Interviewer: Which surface of the target, a STAS domain-containing protein from Rheinheimera, does this nanobody cover? Both chains are numbered sequentially.

The target sequence: MSVQITPKADFLVVEFGHDLTIFTVRDCYEALKKLTSMTMEKVILDLSAVNDFDSSGVQLVLWVMQHHKDKNFTLTHSENPAVSRVFQLYSLDFTSDAAAI

The starting nanobody: EVQLVESGGGLVQPGGSLRLSCAASDYTYLIVAAGWYRQAPGKGREFVAAIDLVGNTYYADSVKGRFTISRDNSKNTVYLQMNSLRAEDTAVYYCAANLYNGIIRRYWGQGTQVTVSS

In silico complex, binder last:
């Protein structure tokens, strides 16, 4: 449902479930605390299965990356407009003339 | 306090290239989104390019096909590759970034001069 961590040969894959929202981020947070005890340096955050994604989900992703600065995170979302659309909202103020100043 | 450190500006002939860099000085901050603006003398600041955390890119029409924005998360740095430069690209270029360290806040660089002149 919320998230699964799968060790590979020299990296970890963090697969998020269909919902990464205010309703699921607490479960994701609790599961992702396990990264503290894992020694692999490379981590893939796989958002490709996410269908429902909100600002709480963005905050969770930012938290895990900032909290584990000892790891090298890569986000994957190649087929997923639900995720890309929300991240675009965090970038929209860069394109507005009024928001520039 | 975190700062955005810009580099790569300078004087270049028309048709030339420059690469601007923008790095967050404190590696504990994450670049959520970043972009470049420019301001020519006597004009308002205009949007040039932006990139978000997942790699979506956005460009002003005046620079599409000539400028490329990119990021290197391992170096906490955003780049603007400027090709086929024209006199009208002459401006002070400002990096801006939404940085995360518990909260997301907007930060601005001090600006770097780009001058395109023969």
């Amino acid at each position: 449902m919320s998230v699964q961590i799968t060790p590979k040969a020299d990296f970890l894959v963090v697969e998020f479930g269909h919902d990464l929202t205010i309703f699921t981020v607490r479960d994701c947070y609790e599961a992702l605390k396990k990264l503290t005890s894992m020694t692999m340096e490379k981590v893939i955050l796989d958002l490709s299965a996410v269908n429902d994604f909100d600002s709480s989900g963005v905050q969770l992703v930012l938290w895990v990356m900032q909290h584990h600065k000892d790891k090298n995170f890569t986000l994957t979302h190649s087929e997923n407009p639900a995720v890309s659309r929300v991240f675009q909202l965090y970038s929209l103020d860069f394109t507005s003339d009024a928001a520039a100043i | 306090e975190v700062q955005l450190v810009e580099s790569g500006g300078g004087l270049v002939q028309p048709g030339g290239s420059l690469r601007l860099s923008c790095a967050a000085s404190d590696y504990t901050y994450l670049i959520v989104a970043a972009g470049w603006y420019r301001q020519a003398p006597g004009k308002g600041r205009e949007f040039v390019a932006a990139i978000d955390l997942v790699g979506n890119t956005y460009y002003a029409d005046s620079v599409k096909g000539r400028f490329t924005i990119s990021r290197d998360n391992s170096k906490n740095t955003v780049y603007l590759q400027m090709n086929s430069l024209r006199a009208e690209d002459t401006a002070v270029y400002y990096c801006a970034a939404n940085l995360y360290n518990g909260i997301i806040r907007r930060y601005w660089g001090q600006g770097t001069q780009v001058t395109v002149s023969s």

Designer: It covers a largely helical face, with hydrophobic target residues such as Leu62, Met65, Phe87 and Phe94 alongside the polar Gln66 and Asp93. All the structures and outcomes here are computed, not measured.

Interviewer: Does changing the binder's Ile51 to Leu weaken or strengthen the association?

Designer: It is predicted to do neither. Neither side chain at this CDR2 position makes steady contact with the target, so the parent sequence, our best so far, stays.

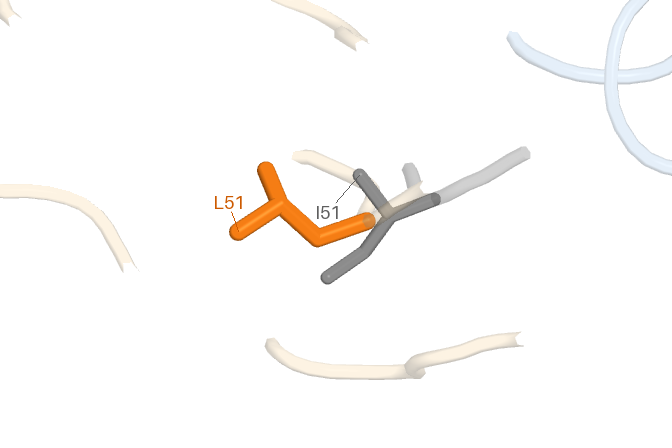
Ile51 to Leu, with the old side chain gray and the new one orange; target residues, blue in these close-ups, are too distant to appear. These views use one predicted model apiece and draw its polar contacts as dashes; the text goes by what most predictions agree on, which may be fewer bonds.

Interviewer: What are Tyr58 to Asn and Ala96 to Glu together likely to do to binding?

Designer: Likely diminish it. In the parent sequence, Tyr58 in CDR2 rests against target Gln88 and Thr95, and Ala96 in CDR3 against target Phe94. The variant has no reliable pose. A charge beside that phenyl ring may be costly, but the changes aren't separated here.

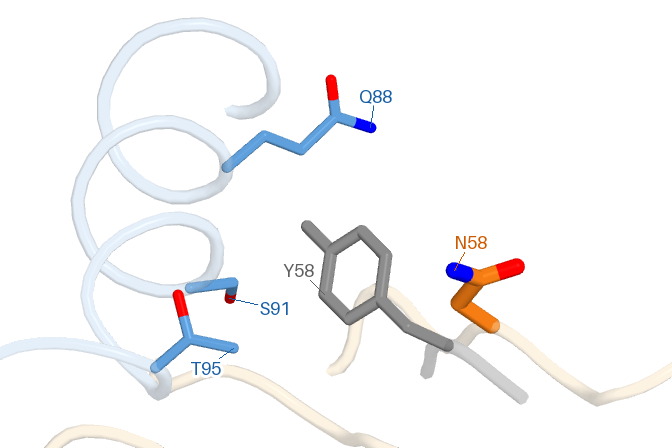
Tyr58 to Asn, with target Gln88, Ser91 and Thr95.

Interviewer: How would you characterise the impact of Leu30 to Ala on the bound state?

Designer: It is destabilised in the prediction. Leu30 in CDR1 lies against target Leu62 and Met65, and with alanine the binder can't be placed confidently. A methyl group is probably too small to cover that hydrophobic patch.

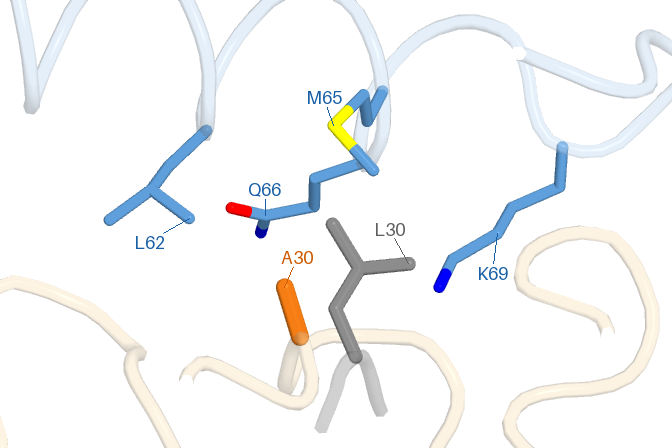
Leu30 to Ala, with target Leu62, Met65, Gln66 and Lys69.

Interviewer: How does Asn56 to Ser affect binding?

Designer: It should leave predicted binding as is. Asn56 in CDR2 only grazes target Ser84 and Gln88, and serine makes no lasting contact. Hydrogen bonds appear elsewhere, to target Gln59 and Gln66, without a net benefit.

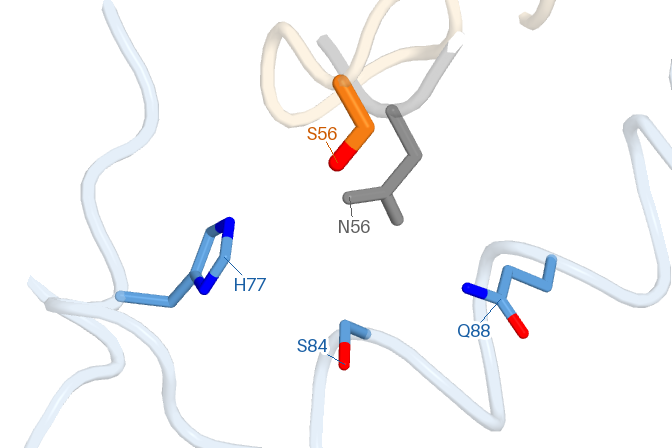
Asn56 to Ser, with target His77, Ser84 and Gln88.

Interviewer: Would a variant with Val32 to Leu and Ala34 to Arg bind better or worse than the parent sequence?

Designer: Worse, by prediction. In CDR1, Val32 touches target Leu62 and Ala34 just reaches target Phe94. Both replacements are larger, and one is charged, so they may crowd this surface, though no dependable pose emerges to show it.

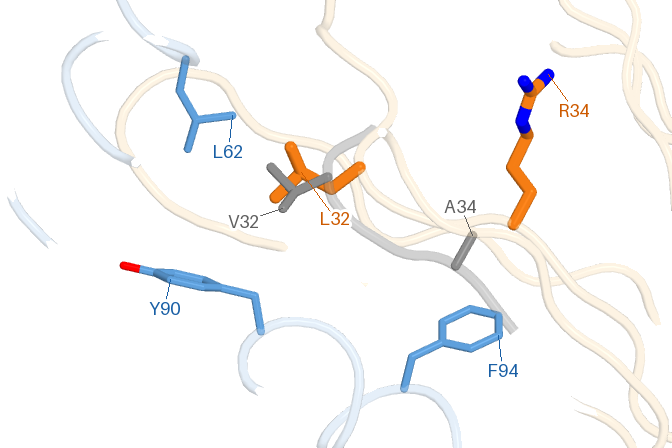
Val32 to Leu and Ala34 to Arg, with target Leu62, Tyr90 and Phe94.

Interviewer: Do Leu53 to Glu and Tyr100 to Glu weaken or strengthen the association?

Designer: They are predicted to weaken it greatly. Leu53 in CDR2 nestles among target Met65, Leu75 and Phe87, while Tyr100 in CDR3 covers target Leu62 and Gln66. The variant's pose is uncertain. Burying a carboxylate at either site would plausibly cost more in lost hydration than it returns.

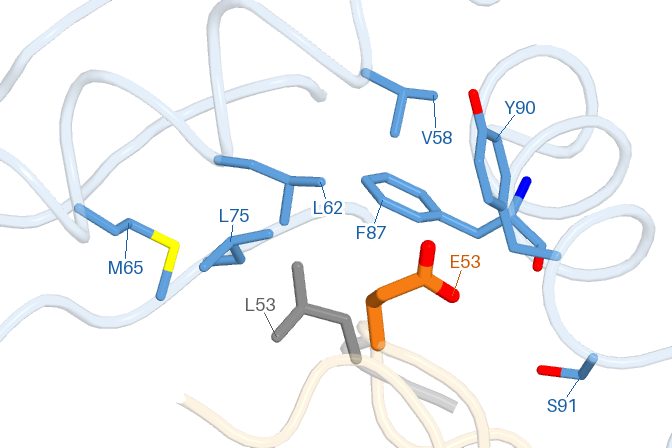
Leu53 to Glu laid onto the earlier design's pose, with nearby target residues including Met65, Leu75 and Phe87.

Interviewer: What are Asn101 to Tyr and Arg106 to Lys likely to do?

Designer: Likely enhance binding, so this becomes the parent sequence. Both are in CDR3. Position 101 trades a hydrogen bond to target Gln66 for packing against it. Lys106 keeps arginine's salt bridge to target Asp93 and its contact with Phe94, and now also lies against Asp93. Elsewhere, binder Thr28 gains a backbone hydrogen bond to Gln66, and binder Asn98 a hydrogen bond to Asp93. Neither change can be credited alone.

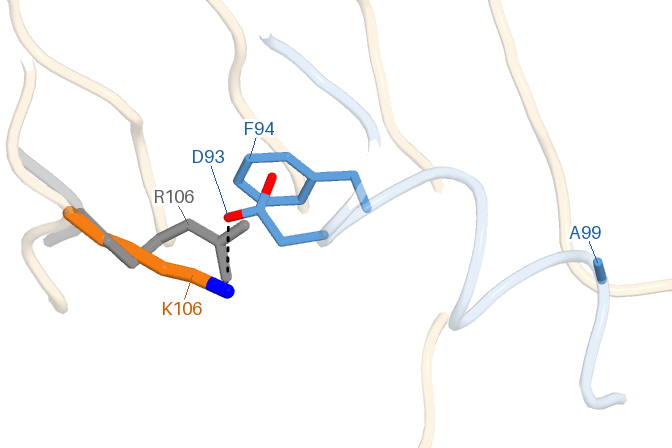
Arg106 to Lys, with target Asp93, Phe94 and Ala99.

Interviewer: What is the impact of Tyr100 to Arg on the bound state?

Designer: The modelled bound state is severely destabilised. Tyr100 spreads over target Leu62, Trp63 and Gln66, whereas arginine yields no trustworthy pose. With the earlier glutamate variant, that suggests this patch prefers a broad, neutral ring to either charge.

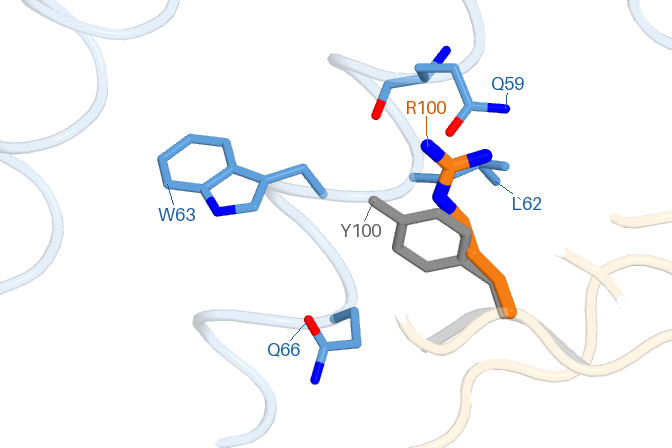
Tyr100 to Arg laid onto the earlier design's pose, with target Gln59, Leu62, Trp63 and Gln66.

Interviewer: Briefly, how does Gly35 to Leu affect binding?

Designer: It sharply erodes predicted binding. Gly35 in CDR1 hardly reaches target Phe94, and leucine does press against it. But the binder's framework Tyr37 loses its contacts with Phe94 and with target Asp97. The added bulk seems to displace a useful neighbour.

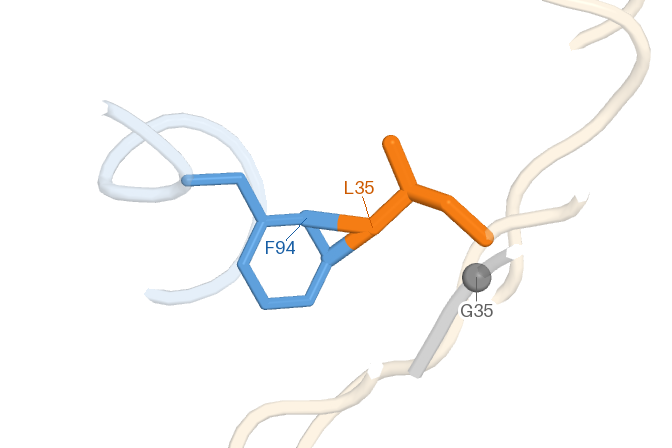
Gly35 to Leu, with target Phe94.

Interviewer: Would Leu30 to Val with Ala50 to Val bind better or worse?

Designer: Better, in the prediction, and both are carried forward. Position 30 shifts from target Leu62 and Met65 to Met65 and Gln66. Val50 in CDR2 meets target Phe94, as alanine does, with more hydrophobic surface to offer. Binder Tyr37 gains a hydrogen bond to the Phe94 backbone and binder Leu53 reaches target Leu75, although some other contacts lapse. The pair may seat the binder more snugly.

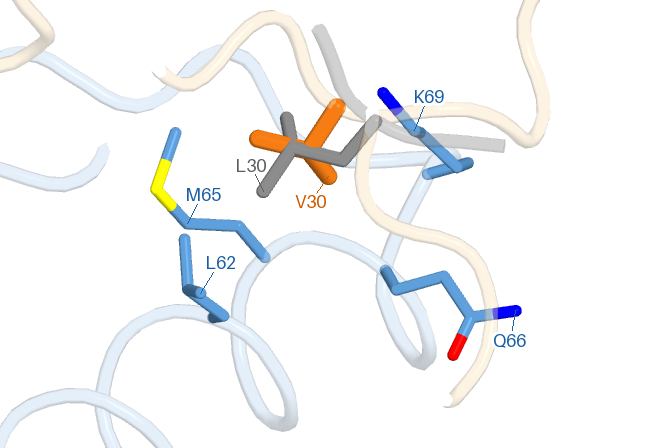
Leu30 to Val, with target Leu62, Met65, Gln66 and Lys69.

Interviewer: Do Val54 to Ser and Gly102 to Gln weaken or strengthen the association?

Designer: They weaken the predicted association drastically. Val54 in CDR2 sits against target Leu75, His77 and Phe87, and Gly102 in CDR3 skims target Gln59 and Gln66. The variant finds no convincing pose. Serine may be too polar for its site, or the loop may need glycine's flexibility.

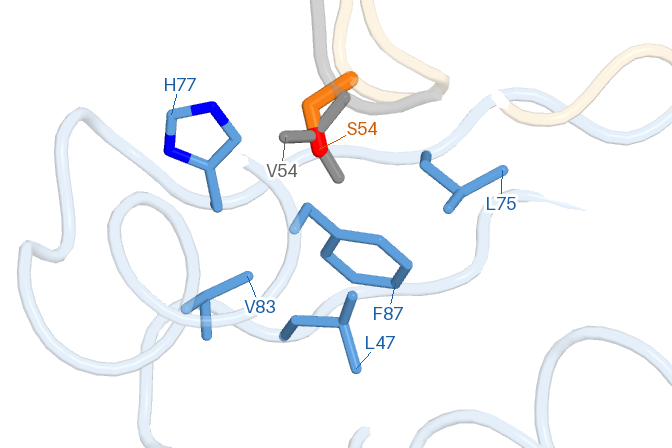
Val54 to Ser laid onto the earlier design's pose, with nearby target residues including Leu75, His77 and Phe87.

Interviewer: What are Asp52 to Arg and Leu53 to Ile likely to do to binding?

Designer: Likely diminish it. Asp52 in CDR2 only brushes the target, while arginine lies against target Ser91 and hydrogen-bonds to it. Ile53 keeps target Met65 and Phe87 but misses Leu75, which binder Val54 also loses. Perhaps the new bond can't offset that thinner hydrophobic packing.

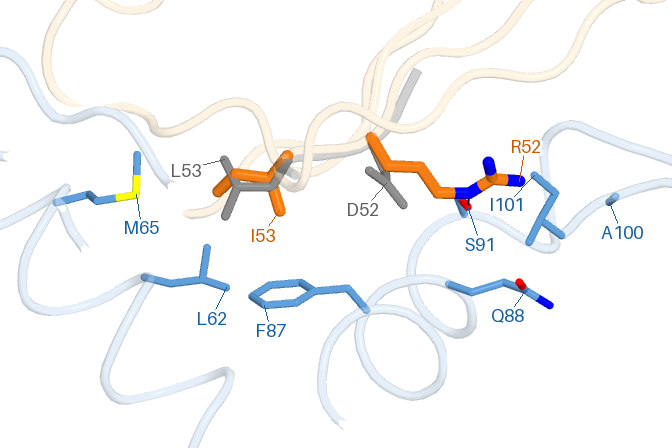
Asp52 to Arg and Leu53 to Ile, with nearby target residues including Met65, Phe87 and Ser91.

Interviewer: How would you characterise the impact of Ile103 to Glu on the bound state?

Designer: Its computed stability is essentially unaltered. Neither residue at this CDR3 position holds a contact with the target, which probably explains why a charge is tolerated.

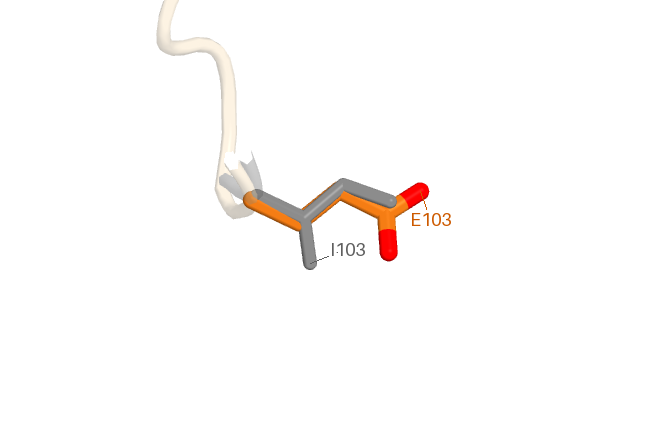
Ile103 to Glu, with no target residue close enough to be drawn.

Interviewer: How do Val30 to Glu and Val54 to Thr affect binding?

Designer: They erode predicted binding heavily, and the pose becomes unreliable. Glutamate puts a charge where valine meets target Met65 and Gln66. Threonine keeps valine's shape but brings a hydroxyl toward target Leu75 and Phe87. Either could be responsible.

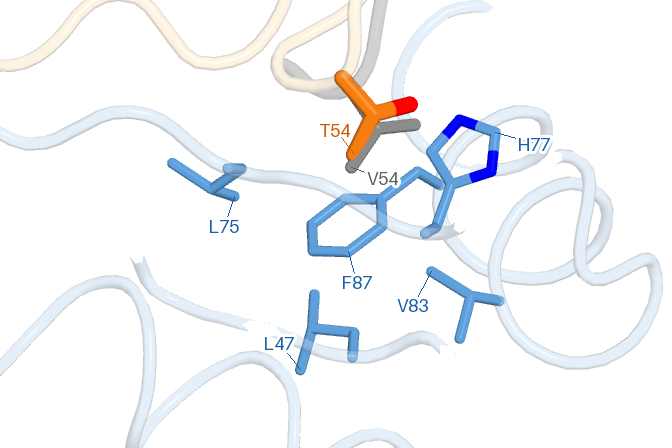
Val54 to Thr laid onto the earlier design's pose, with nearby target residues including Leu75, His77 and Phe87.

Interviewer: Would Val54 to Pro bind better or worse than the parent sequence?

Designer: Neither; the prediction is about the same, so valine stays. Proline keeps target Phe87 and exchanges Leu75 and His77 for Ser78. Set beside the serine and threonine variants, this hints that a compact nonpolar residue suits the site, although both of those carry a second change.

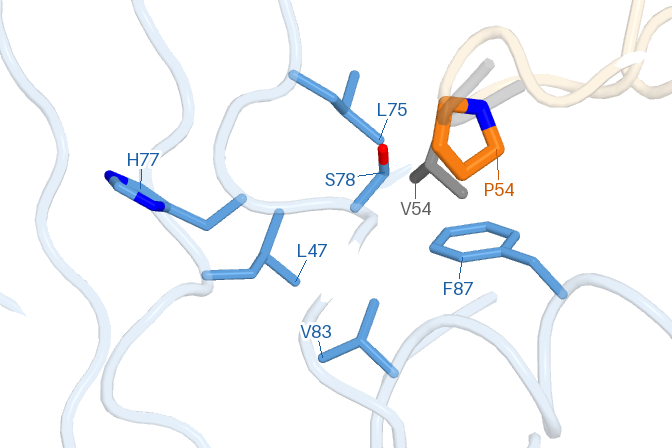
Val54 to Pro, with nearby target residues including Leu75, His77, Ser78 and Phe87.

Interviewer: Do Val30 to Ile and Val50 to Ala weaken or strengthen the association?

Designer: They are expected to weaken it. Ile30 keeps target Met65 and Gln66 and adds Lys69, but binder Tyr29 loses its backbone hydrogen bond to that lysine. Ala50 still touches target Phe94, yet binder Tyr37 loses its bond to the Phe94 backbone. The two valines seem to fit better, though I can't say which matters more.

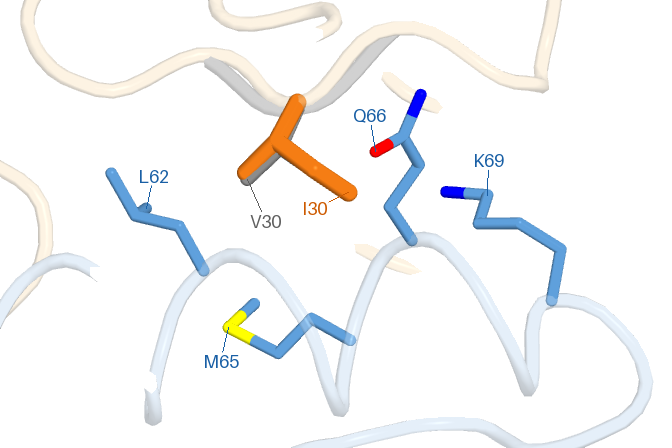
Val30 to Ile, with target Leu62, Met65, Gln66 and Lys69.

Interviewer: What's Asn56 to Gly likely to do to binding?

Designer: Likely enhance it, and glycine joins the parent sequence. The contacts don't explain this. Asn56 by now hydrogen-bonds to target Ser84, whereas glycine has no steady contact, and binder Tyr58 moves from target Gln88 to Thr95. Since serine makes no difference earlier, glycine's backbone freedom may help CDR2 settle.

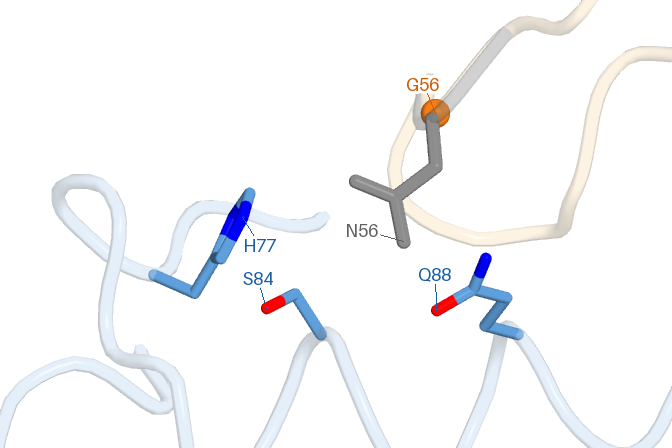
Asn56 to Gly, with target His77, Ser84 and Gln88.

Interviewer: What is the impact of Tyr27 to Arg with Tyr58 to Asn on the bound state?

Designer: It is predicted to be about as stable, so neither is kept. Tyr27 in CDR1 makes a backbone hydrogen bond to target Lys69, while arginine merely skirts Lys69, Lys71 and Asn72. Binder Tyr29 loses its bond to Lys69 too, though Thr28 gains contact there. Asn58 touches target Thr95 as tyrosine does. This edge appears forgiving.

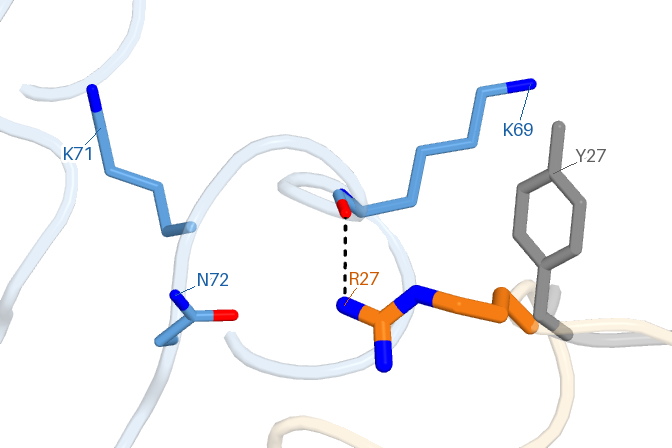
Tyr27 to Arg, with target Lys69, Lys71 and Asn72.

Interviewer: Briefly, how does Tyr58 to Asn alone affect binding?

Designer: It leaves predicted binding as is, and tyrosine stays. Both residues rest on target Thr95, so the ring seems dispensable. That points to Ala96 to Glu as the trouble in the earlier pairing, although the parent sequence differs.

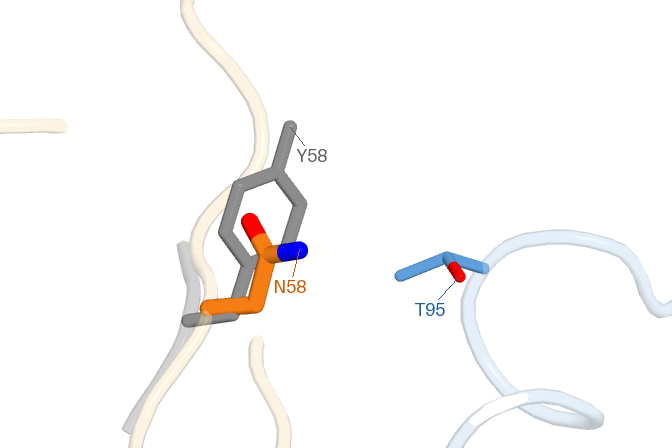
Tyr58 to Asn, with target Thr95.

Interviewer: Which design is best overall?

Designer: The one carrying Leu30 to Val, Ala50 to Val, Asn56 to Gly, Asn101 to Tyr and Arg106 to Lys. It is predicted to bind far better than the starting nanobody, with a confidently modelled interface.

Its sequence: EVQLVESGGGLVQPGGSLRLSCAASDYTYVIVAAGWYRQAPGKGREFVAVIDLVGGTYYADSVKGRFTISRDNSKNTVYLQMNSLRAEDTAVYYCAANLYYGIIRKYWGQGTQVTVSS

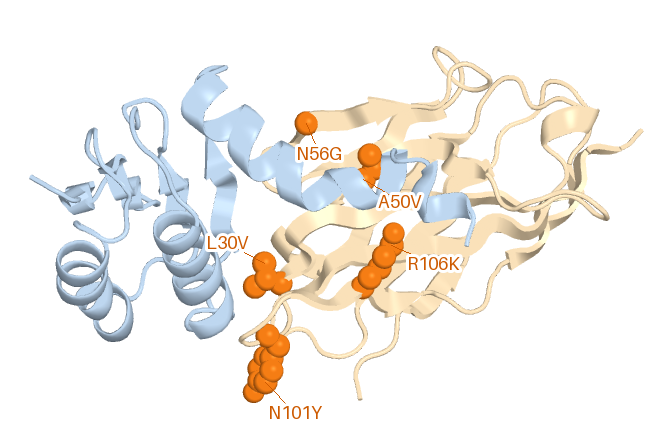
The whole final complex, with the target pale blue, the binder pale orange and the side chains that differ from the start as orange spheres.

Interviewer: What does this target want from a binder?

Designer: The predictions favor close-fitting nonpolar cover. Target Met65, Leu75 and Phe87 suit leucine at binder position 53 and a compact nonpolar residue at 54. Target Leu62, Trp63 and Gln66 suit tyrosine at 100, with Tyr101 and Val30 nearby. Target Phe94 is surrounded by binder Tyr37, Phe47, Val50 and Ala96, and seems best served by leaving position 35 as glycine. Beside it, target Asp93 takes a positive partner at 106 and a hydrogen bond from binder Asn98. Glycine is favored at 56, while positions 27, 51, 58 and 103 tolerate the replacements tried.

The predictions argue against charge or hydroxyl groups on the hydrophobic patches, shrinking position 30 to alanine, and bulk that crowds the binder residues around target Phe94.